# Designing a minibinder against a plant dehydratase

The target is mitochondrial 3-hydroxyacyl-[acyl-carrier-protein] dehydratase from Arabidopsis thaliana.

Target sequence: SSVASKTLLKVGDVLRETRVFSSEDIKAYAEVSHDWNPLHFDPESARKAGFENRLVHGMLVSSMFPRIISAHFPGAVYVSQSLHFRSPVYIGDEILGLVQAIALRETKNKYIVKFSTKCFKNHNELVVIDGEATAILPNLDMLQKSPSE

Starting binder: SEEEERQRKLREAKSEFYRLVDEIDAVARELKRLEKEGDPANAKEIETLKAKIAELSAKIRATIAQIQALQ

The two are predicted to dock like this:
């Protein structure tokens, strides 16, 4: 059996994941979201808009934030999210998603937590997305990724 | 019915769209490979691949318009 961490979330704790987005990911996102904007599929449209190639959807990249939170806190309720898209993401870019607890309060057996949410590329030197999220957690038990998951 | 026909046309447009995106990805990969090699002997093939990308790009835009109209 796997060993689960019993670390409790505290202000300052950082959660992270890395991901590469593929052409298949973009297709799947368009199918679900109905976002067929040519910038994501047509290199000439992207180039005309000033980009070197077609873009991964910024909202798809941003989906890393609730994914990171829910992976560590099953049952988390995602309440709000602000986002600023600072740099383009291209297929093949290695993206670091980083989520840091910056405020936490308890009310009526729930935990309301504000997170700083950022994505980076180029070996964590270039900010791609920044923003904040608020989630309601049923408890502060921070689930760690297990080898048997 | 009109809804069944719309859905059939939508599936056909999406199928063509995905085929075109796969094709432009493959052509773009080959173009990048040849450009990285830097061999002057590949100049004509590079020109042909760029023309193919432009053709596929136009077709992709057309299929997107179809998908948006049917969806």
């Amino acid at each position: 059996s796997s060993v689960a961490s019993k670390t409790l979330l505290k202000v300052g704790d950082v959660l992270r994941e890395t991901r590469v987005f593929s052409s298949e990911d973009i297709k799947a996102y368009a199918e679900v979201s109905h976002d067929w904007n040519p910038l994501h599929f047509d290199p000439e449209s992207a180039r005309k808009a000033g980009f070197e190639n077609r873009l991964v959807h910024g909202m798809l990249v941003s989906s890393m934030f609730p994914r990171i939170i829910s992976a560590h806190f099953p049952g988390a309720v995602y309440v709000s999210q602000s986002l600023h898209f600072r740099s383009p993401v291209y297929i093949g870019d290695e993206i670091l998603g980083l989520v840091q607890a910056i405020a936490l309060r308890e009310t009526k057996n729930k935990y309301i937590v504000k997170f700083s949410t950022k994505c980076f590329k180029n070996h964590n030197e270039l900010v791609v997305i920044d923003g904040e999220a608020t989630a309601i957690l049923p408890n502060l038990d921070m689930l760690q990724k297990s080898p048997s998951e | 019915s009109e809804e069944e026909e719309r859905q059939r046309k939508l599936r056909e447009a999406k199928s063509e769209f995905y085929r075109l995106v796969d094709e432009i990805d493959a052509v773009a990969r080959e173009l990048k490979r040849l450009e990285k090699e830097g061999d002057p002997a590949n100049a004509k093939e590079i020109e042909t691949l760029k023309a193919k990308i432009a053709e596929l790009s136009a077709k992709i835009r057309a299929t997107i318009a179809q998908i948006q109209a049917l969806q």

Every structure and binding change described here is a computational prediction, not a laboratory measurement.

## Around target Asp42, Pro43 and Glu44

Problem: Binder Ser57 hydrogen-bonds to target Asp42. What's the verdict on serine 57 to histidine?

Solution: Unfavourable, with far weaker predicted binding. The binder can no longer be placed reliably, perhaps because a ring is too bulky here.

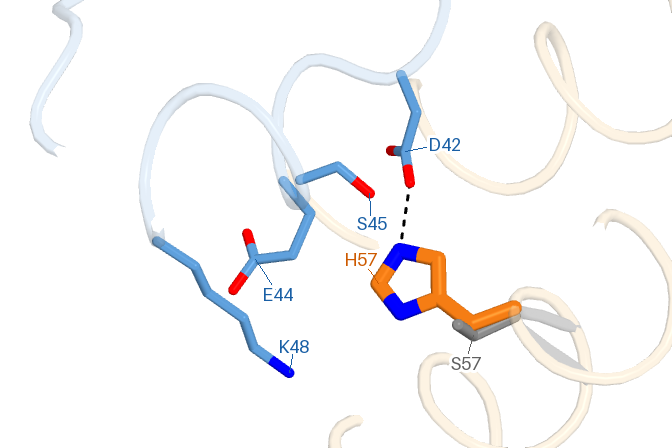
Serine 57 (gray) to histidine (orange), with target Asp42, Glu44, Ser45 and Lys48 (blue) and the old binder overlaid on the new pose. Throughout, dashed lines are the polar contacts of just the one model drawn; only those that persist from model to model count as bonds in the text.

Problem: Binder Ile24 rests against target Pro43, while binder Ala54 only grazes target Glu44. Is binding worse or better with isoleucine 24 to valine plus alanine 54 to serine?

Solution: Far better, as modelled, and this variant becomes the parent sequence. Val24 keeps the proline contact, Ser54 hydrogen-bonds to Glu44, and binder Val21, Ile53 and Ile60 gain packing. The new hydroxyl and a closer fit may both contribute.

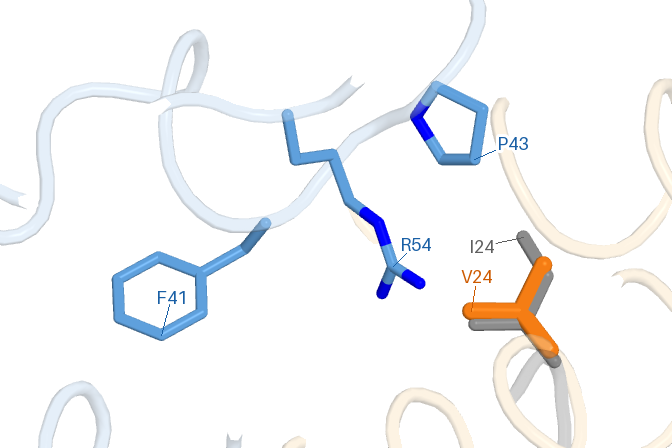
Isoleucine 24 to valine, with target Phe41, Pro43 and Arg54.

## Across the binder's helices

Problem: Binder Asp25 bonds with target Ser23 and Arg54, and binder Ile64 touches target Trp36 and Pro38. Quick check on aspartate 25 to glutamate with isoleucine 64 to leucine: gain, loss, or wash?

Solution: A large predicted loss. Both replacements keep their partners, but binder Val21, Ile53 and Ile60 lose some packing. Similar chemistry in a different shape may shift the helices.

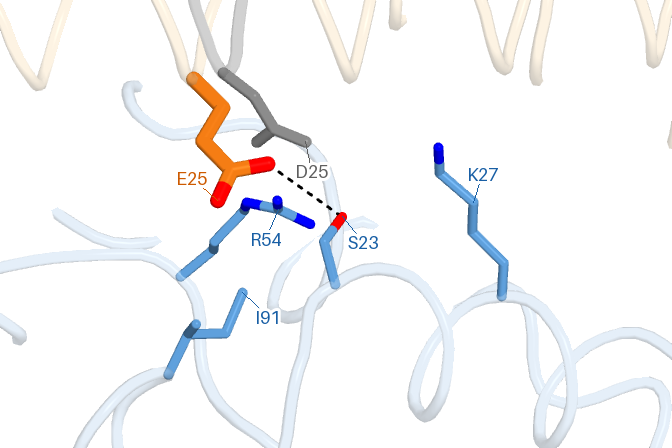
Aspartate 25 to glutamate, with target Ser23, Lys27 and Arg54.

Problem: Binder Ile53 meets target Pro43, Ser57 meets target Asp42 and Glu44, and Ile64 meets target Trp36 and Pro38. If the parent sequence acquires isoleucine 53 to tyrosine, serine 57 to histidine and isoleucine 64 to methionine, which way does binding move?

Solution: Sharply downward, the model predicts, with no dependable binding arrangement. His57 is a suspect, given its earlier result, but the other edits may share the blame.

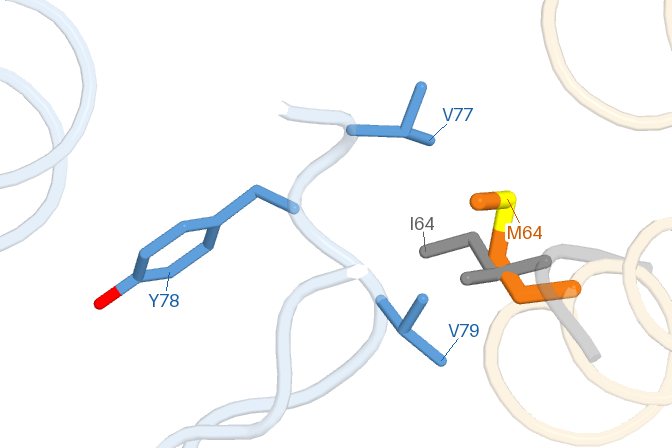
Isoleucine 64 to methionine, with target Val77, Tyr78 and Val79 and the old binder overlaid on the new pose.

## Target Trp36 and the binder's outer surface

Problem: Binder Tyr18 lies against target Lys27 and Trp36 and hydrogen-bonds to target Glu31; binder Ser1 and Lys52 make no lasting contact. What's the verdict on serine 1 to glycine, tyrosine 18 to phenylalanine and lysine 52 to arginine?

Solution: Neutral. Predicted binding is about the same, and the parent sequence stays. Phe18 touches the same residues without the hydrogen bond, suggesting that the hydroxyl is dispensable.

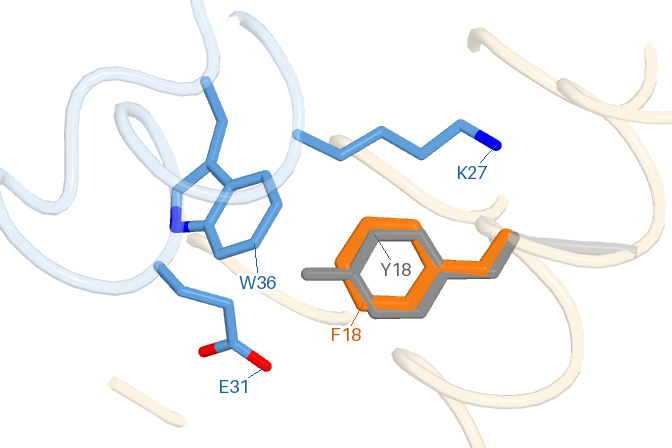
Tyrosine 18 to phenylalanine, with target Lys27, Glu31 and Trp36.

Problem: Binder Glu47 has no regular partner on the target. Is binding worse or better with glutamate 47 to alanine?

Solution: Neither; computed binding is essentially unchanged, so the edit is dropped. Binder Tyr18 trades packing on target Trp36 for Glu31, but position 47 stays outside the interface, which probably explains the result.

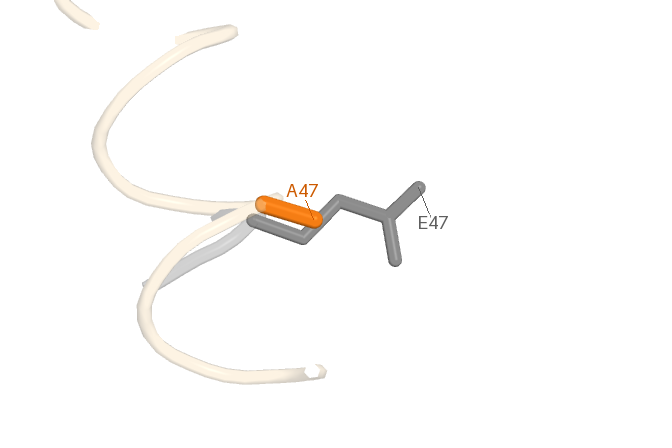
Glutamate 47 to alanine, with no target residue near enough to draw.

Problem: Binder Lys14 salt-bridges to target Glu31 and touches Trp36. Binder Phe17 meets target Trp36 and Phe41, and Val24 meets target Pro43. Lysine 14 to histidine, phenylalanine 17 to valine and valine 24 to methionine: gain, loss, or wash?

Solution: A predicted loss. His14 keeps only Trp36, Val17 keeps both aromatic partners, and Met24 scarcely reaches Pro43. The missing salt bridge and lost packing at binder Val21 could both matter.

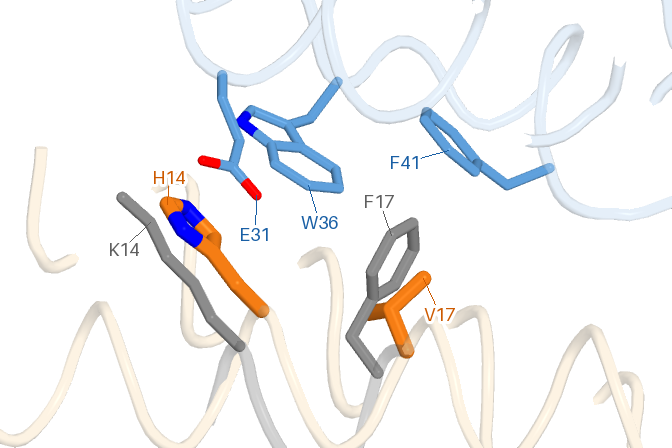
Lysine 14 to histidine and phenylalanine 17 to valine, with target Glu31, Trp36 and Phe41.

## Target Pro43 and the charged contacts

Problem: Binder Asp22 pairs with target Lys27 but sits near the target's like-charged Glu24. Binder Ser57 contacts target Asp42 and Glu44. With aspartate 22 to glutamine and serine 57 to histidine, where does binding go?

Solution: Far downward in the prediction, and the binder's placement is again uncertain. Any relief of charge repulsion apparently cannot rescue a variant carrying His57.

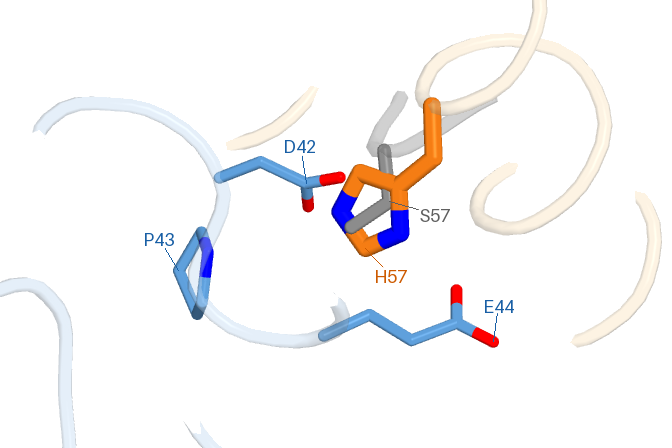
Serine 57 to histidine, with target Asp42, Pro43 and Glu44.

Problem: Binder Ile53 leans on target Pro43. What's the verdict on isoleucine 53 to phenylalanine?

Solution: Unfavourable, with much weaker modelled binding. Phe53 still touches Pro43, but binder Val24 no longer does. The larger ring may prevent the helices from sharing the proline.

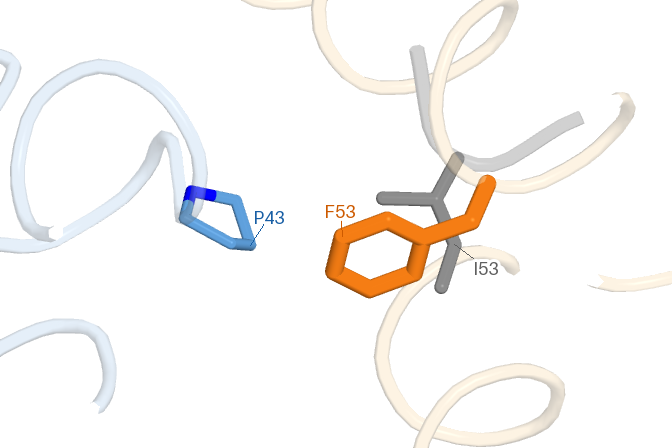
Isoleucine 53 to phenylalanine, with target Pro43.

Problem: Binder Asp25 hydrogen-bonds to target Ser23 and salt-bridges to Arg54, while binder Ile60 contacts target Phe41 and Asp42. Is binding worse or better with aspartate 25 to asparagine and isoleucine 60 to methionine?

Solution: Far worse, by prediction. Met60 keeps its partners, Asn25 makes only a hydrogen bond to Arg54, and binder Lys14 and Val21 lose some packing. Removing the charge is a plausible cause, though methionine may contribute.

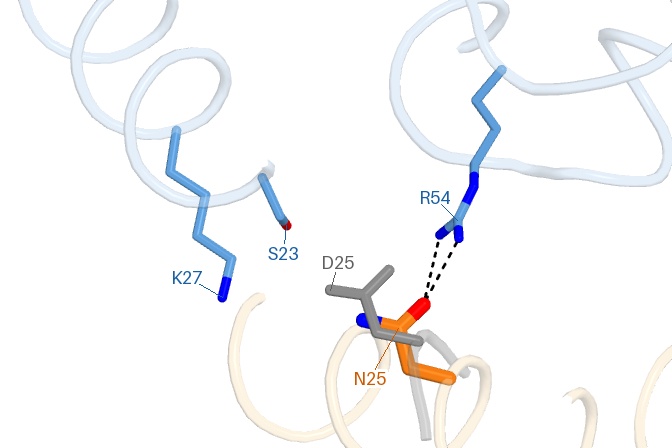
Aspartate 25 to asparagine, with target Ser23, Lys27 and Arg54.

Problem: Binder Lys14 engages target Glu31 and Trp36, and binder Ser57 engages target Asp42 and Glu44. Quick check on lysine 14 to tyrosine with serine 57 to asparagine: gain, loss, or wash?

Solution: A large computed loss, with no trustworthy pose to inspect. This fits a need for a small residue at 57, although Tyr14 also removes a charge.

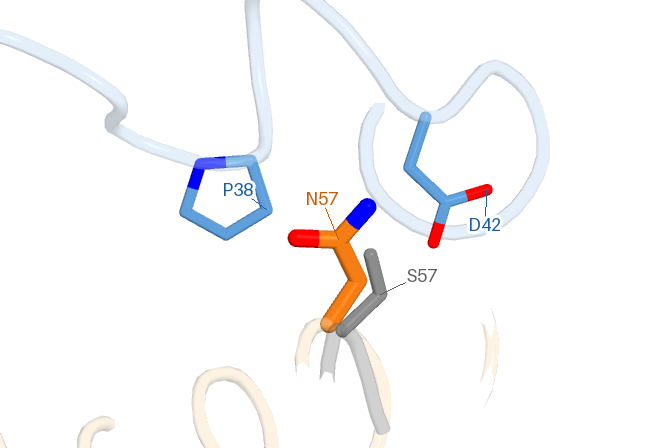
Serine 57 to asparagine, with target Pro38 and Asp42 and the old binder overlaid on the new pose.

## Along the binder's first helix

Problem: Binder Tyr18 contacts target Lys27, Glu31 and Trp36, while binder Arg19 and Ala28 lack consistent partners. Given tyrosine 18 to phenylalanine, arginine 19 to lysine and alanine 28 to glutamate, which way does binding move?

Solution: Upward, the model predicts, and all these edits enter the parent sequence. Phe18 keeps Lys27 and Trp36, and Lys19 remains unengaged. Glu28 hydrogen-bonds to target Asn53 and salt-bridges to target Arg54, making it the likeliest contributor, though no variant isolates it.

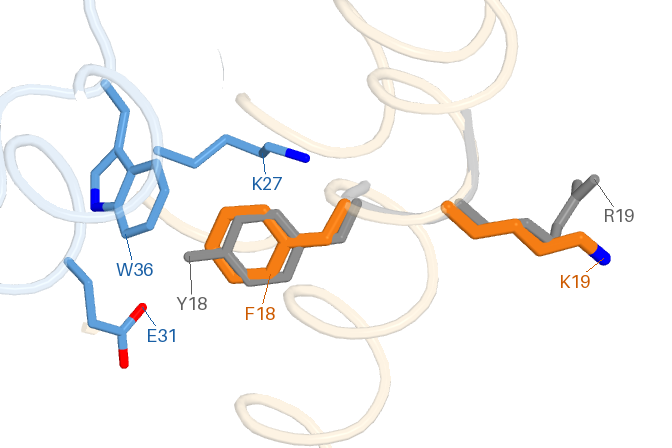
Tyrosine 18 to phenylalanine and arginine 19 to lysine, with target Lys27, Glu31 and Trp36.

Problem: Binder Phe18 rests on target Lys27 and Trp36; binder Val27 makes no lasting target contact. What's the verdict on phenylalanine 18 to tyrosine with valine 27 to alanine?

Solution: Unfavourable, with weaker predicted binding. Tyr18 regains its hydrogen bond to target Glu31 and Ala27 stays unengaged, so the contacts do not explain the decline.

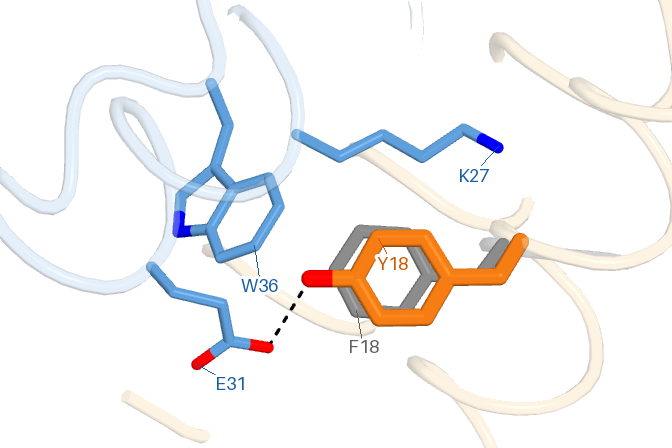
Phenylalanine 18 to tyrosine, with target Lys27, Glu31 and Trp36.

Problem: Binder Phe17 sits against target Trp36 and Phe41. Is binding worse or better with phenylalanine 17 to leucine?

Solution: Better, as computed, and Leu17 joins the parent sequence. It keeps both partners, while binder Ile64 gains target Phe41 and binder Gln71 loses a hydrogen bond to target His34. Leucine may fit between the rings more comfortably while retaining more reach than valine.

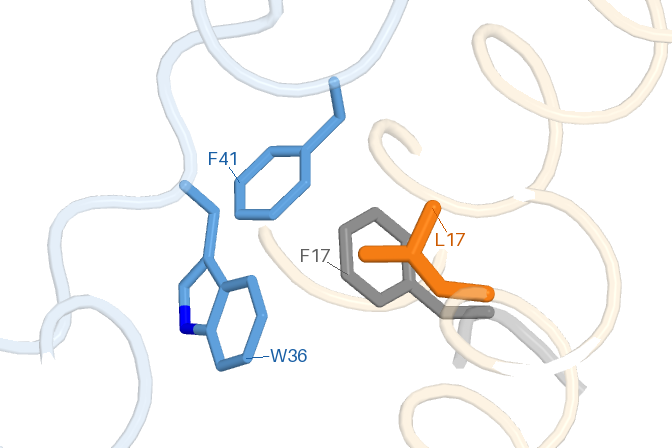
Phenylalanine 17 to leucine, with target Trp36 and Phe41.

## Beside target Glu44

Problem: Binder Ser54 hydrogen-bonds to target Glu44. Serine 54 to histidine: gain, loss, or wash?

Solution: A predicted wash, so serine stays. His54 keeps the hydrogen bond and also presses against Glu44, suggesting that bonding matters more than size here.

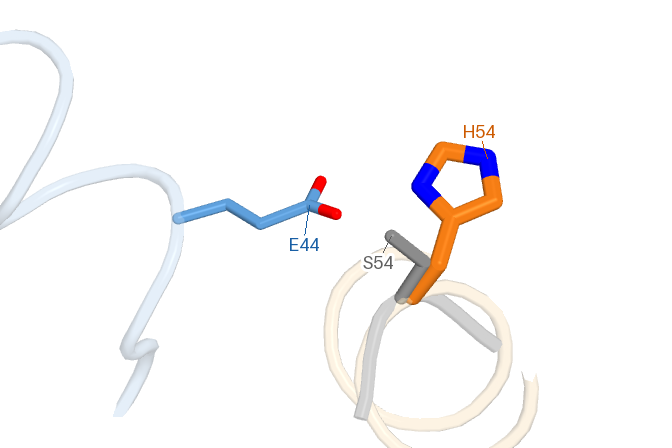
Serine 54 to histidine, with target Glu44.

## The whole interface

The best design, predicted to bind far better than the start, carries Leu17, Phe18, Lys19, Val24, Glu28 and Ser54.

Final binder: SEEEERQRKLREAKSELFKLVDEVDAVERELKRLEKEGDPANAKEIETLKAKISELSAKIRATIAQIQALQ

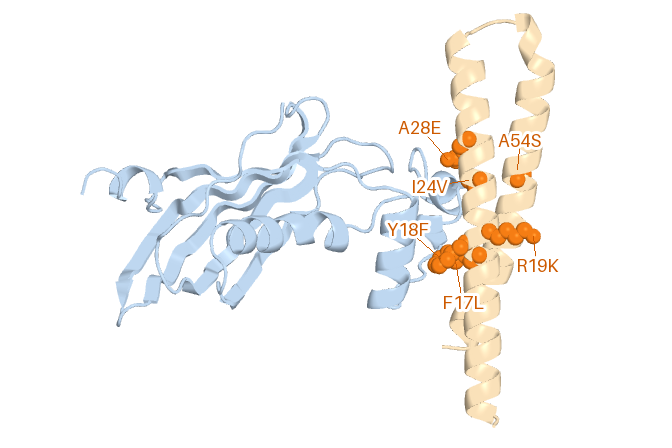
The final complex, with the target pale blue, the binder pale orange and the changed side chains as orange spheres.

The predictions favour a hydrophobic centre over target Trp36, Pro38 and Phe41, built from binder Leu17, Phe18, Val21, Ile60, Ile64 and Ile67, with Lys14 alongside. Target Pro43 appears to suit compact branched side chains, supplied by binder Val24 and Ile53.

Around that centre, the favoured design matches the target's polar groups. Binder Asp25 and Glu28 offer acids to target Arg54, binder Asp22 pairs with target Lys27, and binder Arg61 pairs with target Asp42 and Glu44. Those target acids also take hydrogen bonds from the binder: Asp42 from a small serine at 57, and Glu44 from serine or histidine at 54.

The predictions argue most clearly against histidine at binder position 57 and phenylalanine at 53, each costly alone. Less certainly, because those edits come in combinations, they also discourage replacing Lys14 or Ile64, and lengthening or neutralising Asp25.